Side-chain edits in a minibinder against a peptidyl-prolyl cis-trans isomerase

The target is a peptidyl-prolyl cis-trans isomerase from Bacteria candidate phyla.

Target sequence: MGKVVKNGDKITVDYVGKFTDGKVFDTSIESVAKEAGKYMEGRNYGSGLSFEVGAGQMIKGFDKGVVGMKVGETKTVEIPAIEAYGERRDDLVFEVEKSKLPAGEYKEGMMLSDQMGNAFKVAKVTDDKITLDANHDMAGKDLVFDITVLSIDSEDNDDK

Starting binder: NFLVPAPAEVFEPPILRDFFLRVHRRIMRAGRRSIPAFKRAVREGLRAFRRFLRSLGFTEKRIEKIIRALERYYERVLEALRRQ

Co-folded model of the target and the binder:
Amino acid sequence: MGKVVKNGDKITVDYVGKFTDGKVFDTSIESVAKEAGKYMEGRNYGSGLSFEVGAGQMIKGFDKGVVGMKVGETKTVEIPAIEAYGERRDDLVFEVEKSKLPAGEYKEGMMLSDQMGNAFKVAKVTDDKITLDANHDMAGKDLVFDITVLSIDSEDNDDK
Amino acid sequence: NFLVPAPAEVFEPPILRDFFLRVHRRIMRAGRRSIPAFKRAVREGLRAFRRFLRSLGFTEKRIEKIIRALERYYERVLEALRRQ
């Protein structure tokens, strides 16, 4: 039996991350990134994404989805929101009066953090208030990943 | 009690955002214990950031830009912690 991905392995993959309508939000593949308008200067496309399986470095559904894959295998992994970035919560969206915040210019899309380790997106700005959203931008979204295993590096030194 | 603008560089791609938030929570947990613990957690967190950014395929030039932005960010966080 050939070598397969197991928990604890360090692997390198190529991936295309999509919403369920097919819109790409992230990829390790240059041509896909350019076509989708997601190309990032300063990223070496073609080197893939390297991570330790089962170590909590990736969203749960991605981490689970690679277990059992072989080098060269491509798999489409469908990840429900609960195994991705979670469901949206309405109680994580709230208004704050600008008079209660540090002086400064607040713009929609700005990211803020607090001393407890929370992060907030500025969702709306009016003359006297801002709306903060502590949900992950992709909360509530089911995701689809096309994943190709490029290499497996196992500490047990299992041979294929 | 304080809101500090986080560097935009850590919020794309989404997988980097998730990593940042986990590391940031760990650093801030240490900071509630003491300033020396905060500083140690920042050093350890930045090392983890470098490793993760390499795993995503970022160039060393881009990684250094992101790390410098994070260093400036955590200096502001430290200033806010000291004013308490």
């Amino acid at each position: 039996m050939g070598k397969v991905v197991k928990n604890g392995d360090k692997i390198t993959v190529d991936y295309v991350g999509k919403f369920t309508d097919g819109k790409v939000f992230d990829t390790s593949i240059e041509s896909v990134a350019k076509e989708a308008g997601k190309y990032m200067e300063g990223r070496n496309y073609g080197s893939g994404l390297s991570f330790e399986v089962g170590a909590g470095q990736m969203i749960k559904g991605f981490d689970k989805g690679v277990v059992g894959m072989k080098v060269g295998e491509t798999k489409t992994v469908e990840i429900p929101a609960i195994e991705a970035y979670g469901e949206r919560r309405d109680d994580l969206v709230f208004e704050v009066e600008k008079s209660k915040l540090p002086a400064g210019e607040y713009k929609e899309g700005m990211m803020l953090s607090d001393q407890m380790g929370n992060a907030f997106k500025v969702a709306k700005v009016t003359d006297d208030k801002i709306t903060l959203d502590a949900n992950h931008d992709m909360a509530g979204k089911d995701l689809v990943f096309d994943i190709t295993v490029l290499s497996i590096d196992s500490e047990d030194n299992d041979d294929k | 009690n304080f809101l500090v603008p986080a560097p935009a560089e850590v919020f794309e791609p989404p997988i980097l955002r998730d990593f940042f938030l986990r590391v940031h929570r760990r650093i801030m947990r240490a900071g509630r214990r003491s300033i020396p613990a905060f500083k140690r957690a920042v050093r350890e967190g930045l090392r983890a950031f470098r490793r993760f950014l390499r795993s995503l395929g970022f160039t060393e030039k881009r990684i250094e830009k992101i790390i410098r932005a994070l260093e400036r960010y955590y200096e502001r966080v430290l200033e806010a912690l000291r004013r308490q």

All structures and binding outcomes here are predictions drawn from scoring modelled interfaces, not measurements.

1. P5W replaces a proline in the binder's N-terminal loop that rests against target L112. The mutant scores level with the starting design, which remains the incumbent. Tryptophan reaches target M110 as well as L112, but binder Y73 and R22 each lose a hydrogen bond while H24 gains one, so the changes may cancel.

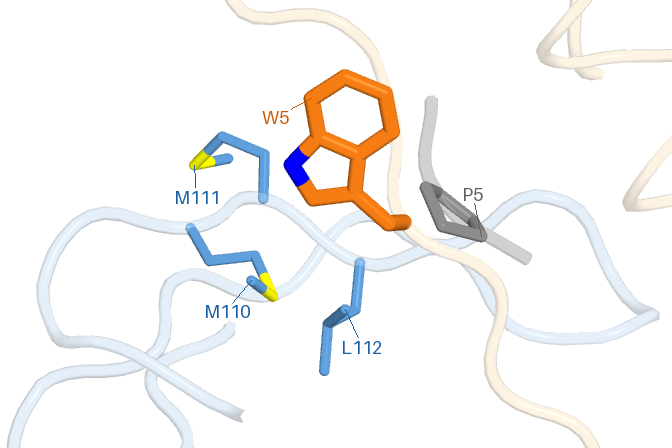
The P5W edit beside target M110, M111 and L112, with the old side chain gray, the new one orange and target residues blue. Each close-up shows one of several predicted models, with close polar atoms joined by dashes; the text counts only contacts that most of the models share.

2. M28K alters a methionine in binder helix 1 that lies against target Q115 and G117. This edit is computed to be strongly unfavorable and is dropped. The mutant cannot be placed reliably on the target, so its contacts are unknown. A charge may be costly where a nonpolar chain covered the target's surface.

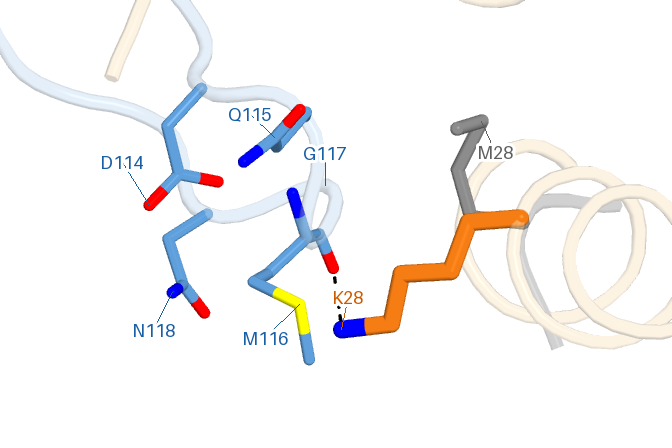
The M28K edit with target residues D114 through N118.

3. A6I enlarges a loop alanine whose backbone hydrogen-bonds to that of target M111. The mutant is far superior by the score and becomes the incumbent. Isoleucine keeps the bond and adds packing against target M111, L112 and S113. Its branched side chain probably buries more of this target strand, and may also favor the extended backbone needed for pairing.

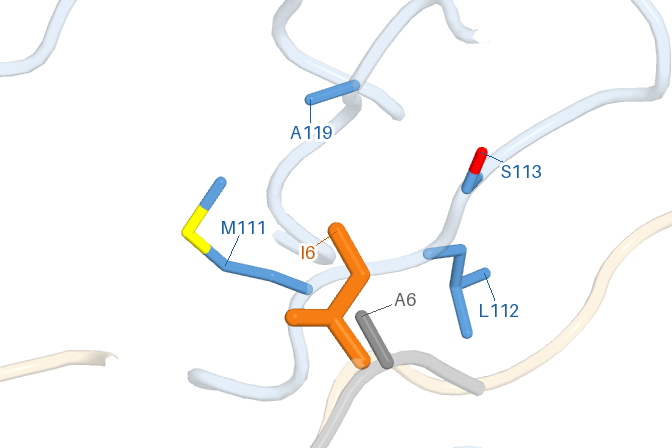
The A6I edit with target M111, L112, S113 and A119.

4. R25Y and G57F come together. Binder R25, in helix 1, hydrogen-bonds to target N118, and G57, in a loop, pairs its backbone with target N44. The score hardly moves, and neither edit is kept. Y25 lies against target G117, while F57 keeps the backbone bond and meets target Y15, R43, L49 and their neighbors. Binder D18 loses hydrogen bonds to target Y85 and H136, which may offset the added packing.

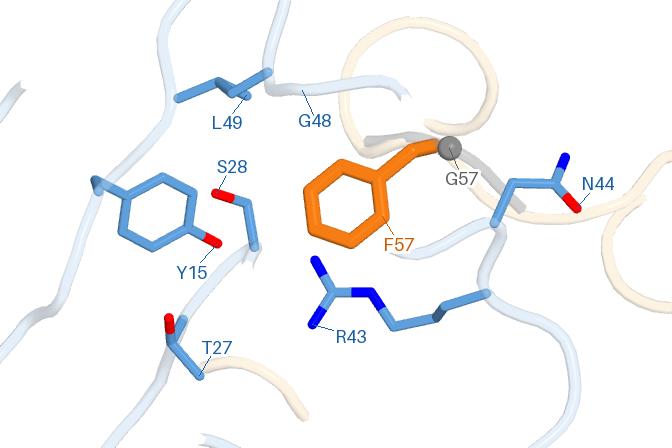
The G57F edit among target Y15, R43, N44 and L49.

5. I15H and R32K change two helix 1 residues that touch target M58 and M116, respectively. The pair is computed to be neutral, and the incumbent stands. Histidine and lysine each keep the same partner, suggesting a like-for-like exchange at the interface.

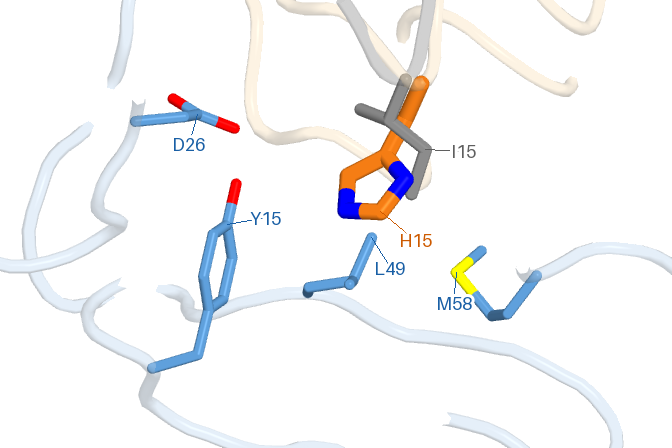
The I15H edit with target Y15, D26, L49 and M58.

6. E12D shortens an acidic loop residue that only grazes target M40. By the score, the mutant ties with the incumbent and is set aside. Aspartate makes equally little contact, so side-chain length probably matters little here.

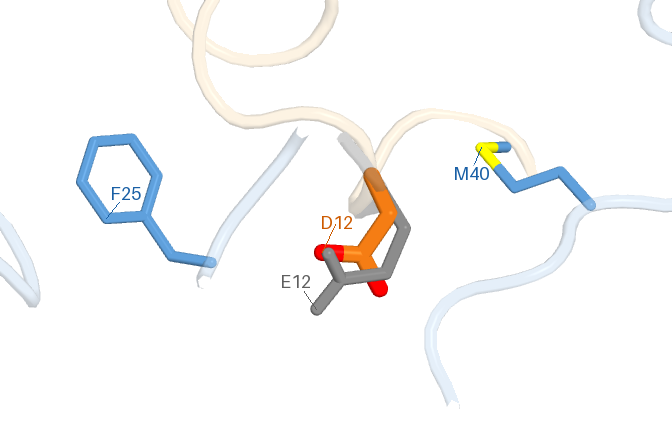
The E12D edit near target F25 and M40.

7. R22Q removes the charge from a helix 1 residue that, in the incumbent, just brushes target Q57. No appreciable change is predicted, and arginine stays. Glutamine finds no lasting partner on the target, but there was apparently little to lose.

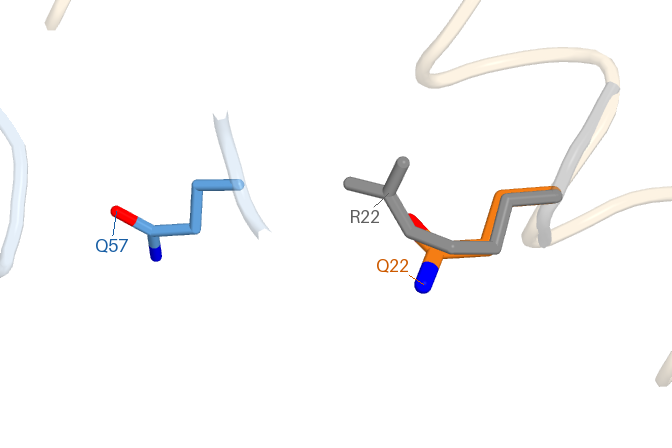
The R22Q edit near target Q57.

8. F11M replaces a loop phenylalanine that leans on target M111. The result is an even score, leaving the incumbent in place. Methionine covers the same residue, which suggests that this contact does not need an aromatic ring.

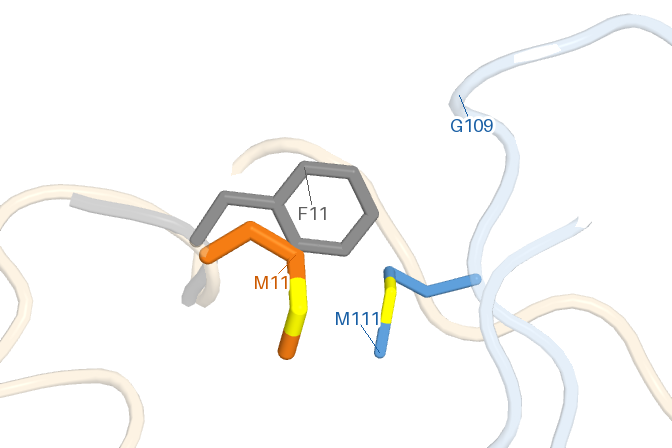
The F11M edit beside target G109 and M111.

9. P5E is combined with I15F. Binder P5 now touches target M110 and L112, while I15, in helix 1, touches only M58. The combination is computed to be favorable, and both edits enter the incumbent. E5 keeps the proline's partners, whereas F15 extends into a pocket of target Y15, L49, M58, F62 and F145. Filling this hydrophobic, aromatic pocket is a plausible source of the gain, though neither edit is tested alone.

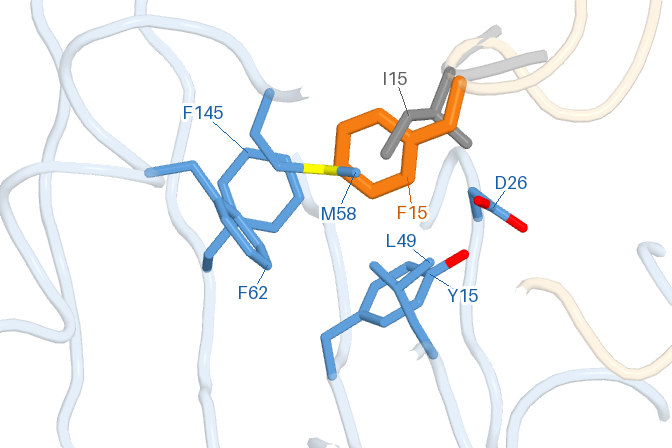
The I15F edit among target Y15, L49, M58, F62 and F145.

10. S55N changes a helix 2 serine that sits against target S50 and shares a backbone hydrogen bond with it. The mutant is neither superior nor inferior by the score, and serine is retained. Asparagine preserves both interactions, as might be expected where the main chain supplies the bond.

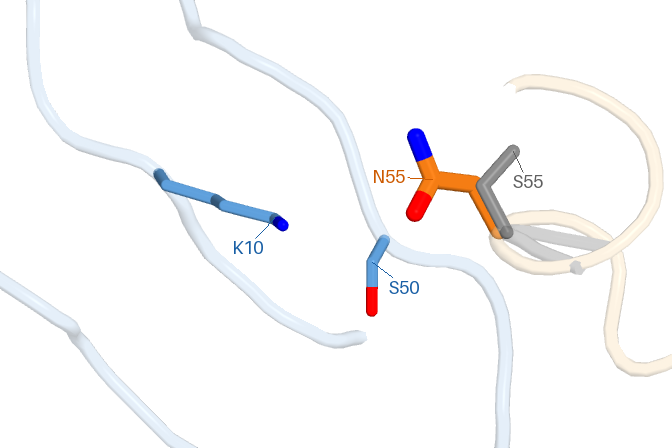
The S55N edit near target K10 and S50.

11. T59S removes a methyl group from a loop threonine that touches target G42 and hydrogen-bonds to its backbone. The prediction is essentially unchanged, so the edit is not adopted. Serine gives up the packing but keeps the hydrogen bonds, suggesting that the methyl contributes little.

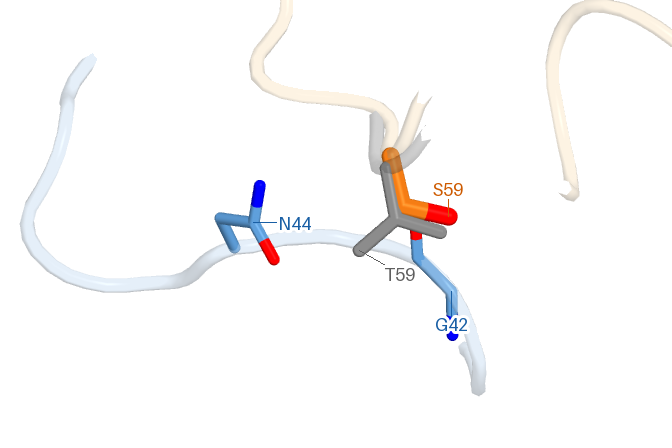
The T59S edit beside target G42 and N44.

12. F15L and M28K alter two helix 1 sites: F15 in the pocket around target Y15 and F62, and M28 against target Q115 and G117. Markedly inferior by the score, this mutant is discarded. L15 touches only target M58. K28 stays against G117 and bonds to the backbone of target D114, but loses Q115. Since M28K alone is strongly unfavorable in mutant 2, the cost of the smaller pocket residue cannot be separated out.

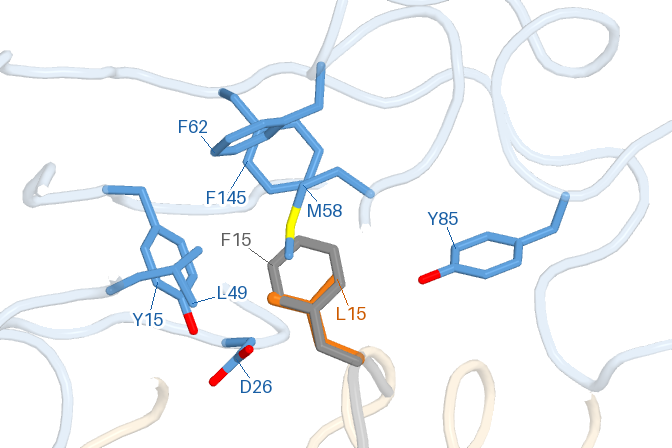
The F15L edit with target Y15, L49, M58, F62 and F145.

13. P13R accompanies M28L. Binder P13, just before helix 1, rests on target D26 and M40, and M28 on target Q115 and G117. Together they are computed to be unfavorable, and the incumbent holds. R13 forms a salt bridge with target D26 and a hydrogen bond to Y15, but approaches the positive charge of target R43. L28 trades G117 for M116. Charge repulsion, lost proline rigidity or the altered fit at position 28 could each be responsible.

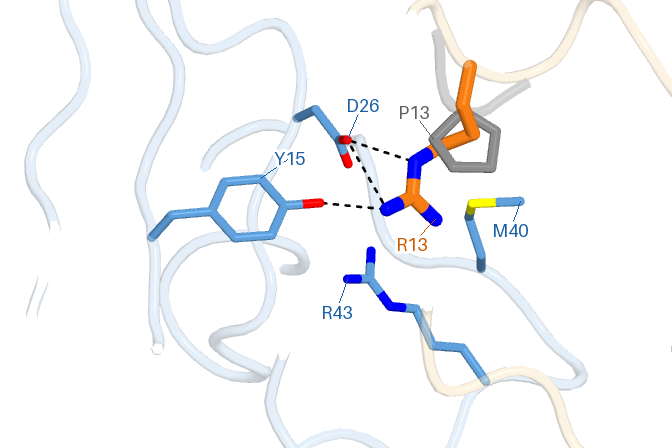
The P13R edit among target Y15, D26, M40 and R43.

14. E12T puts a neutral residue in place of the loop glutamate that skims target M40. The score stays about the same, and glutamate remains. Threonine is just as marginal to the interface, so the negative charge appears dispensable.

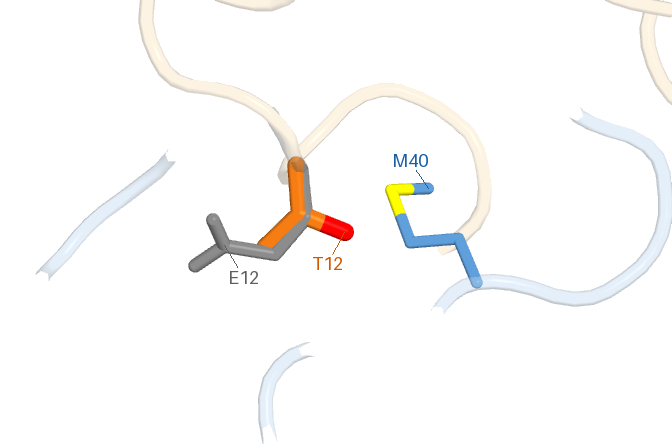
The E12T edit near target M40.

15. F11Y adds a hydroxyl to the binder ring lying on target M111. This edit is computed to make little difference and is not carried forward. Tyrosine keeps the packing and adds a hydrogen bond to the M111 backbone, which may only replace bonds to water.

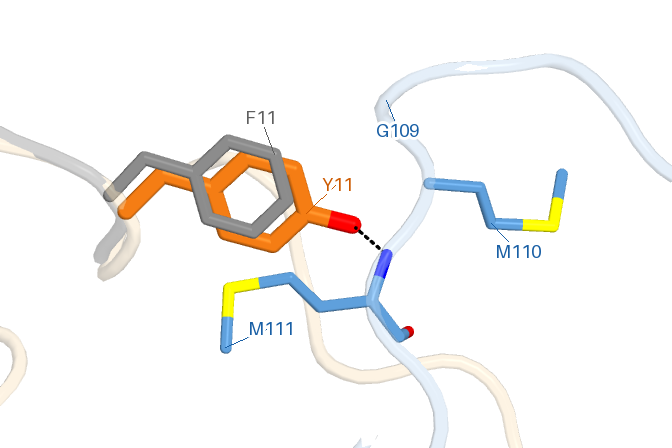
The F11Y edit with target G109, M110 and M111.

16. H24N replaces a helix 1 histidine that hydrogen-bonds to target S113 and presses against S113 and G117. The mutant proves superior by the score and takes over as the incumbent. Asparagine keeps the hydrogen bond without the packing, and binder M28 gains contact with target M116. The smaller side chain may let the helix settle more comfortably against this target loop.

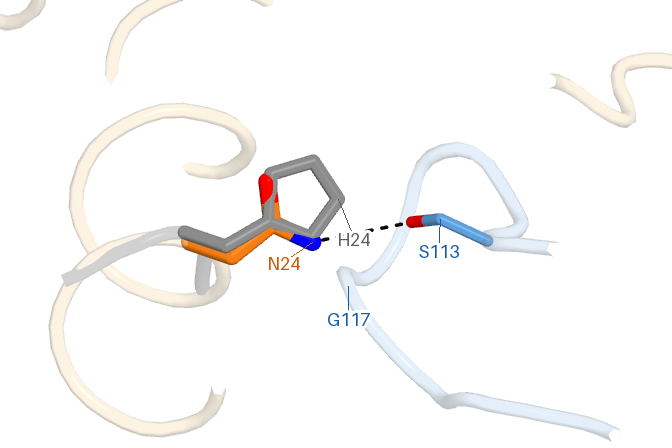
The H24N edit beside target S113 and G117.

The best design is mutant 16, which carries P5E, A6I, I15F and H24N. Its interface is modelled with confidence, and it is far superior to the starting binder by the score.

Final binder: NFLVEIPAEVFEPPFLRDFFLRVNRRIMRAGRRSIPAFKRAVREGLRAFRRFLRSLGFTEKRIEKIIRALERYYERVLEALRRQ

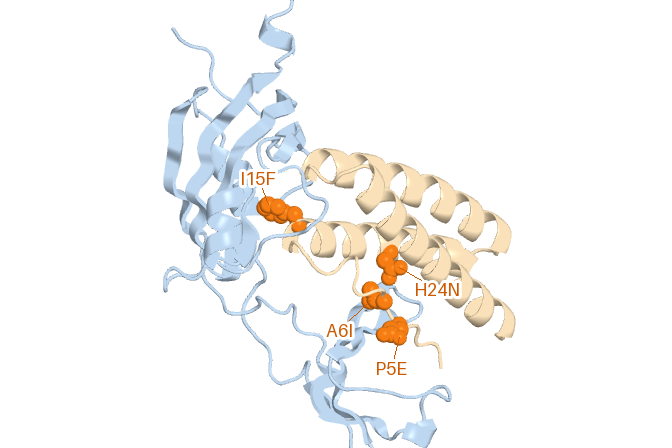
The final complex, with the target pale blue, the binder pale orange and the side chains that differ from the start as orange spheres.

Against this target, the predictions favor a binder loop that pairs with the strand at target M111 to S113, using backbone bonds from positions 4 and 6 and a branched hydrophobic side chain at 6. They favor a compact hydrogen-bonding residue at binder position 24, facing target S113, and methionine at 28, over target Q115 to G117. Phenylalanine at 15 appears to suit the pocket of target Y15, L49, M58, F62 and F145, although its benefit is seen only together with P5E.

In the final model, polar contacts from binder R17 and D18 to target D137, Y85 and H136 support these anchors, as do backbone bonds from binder positions 55 to 59. Binder positions 11, 12, 22, 55 and 59 tolerate the substitutions tried, and extra contacts alone do not ensure a better prediction. The clearest thing to avoid is lysine at binder position 28. Arginine at 13, near target R43, and leucine at 28 are unfavorable as a pair, with the share of each unresolved.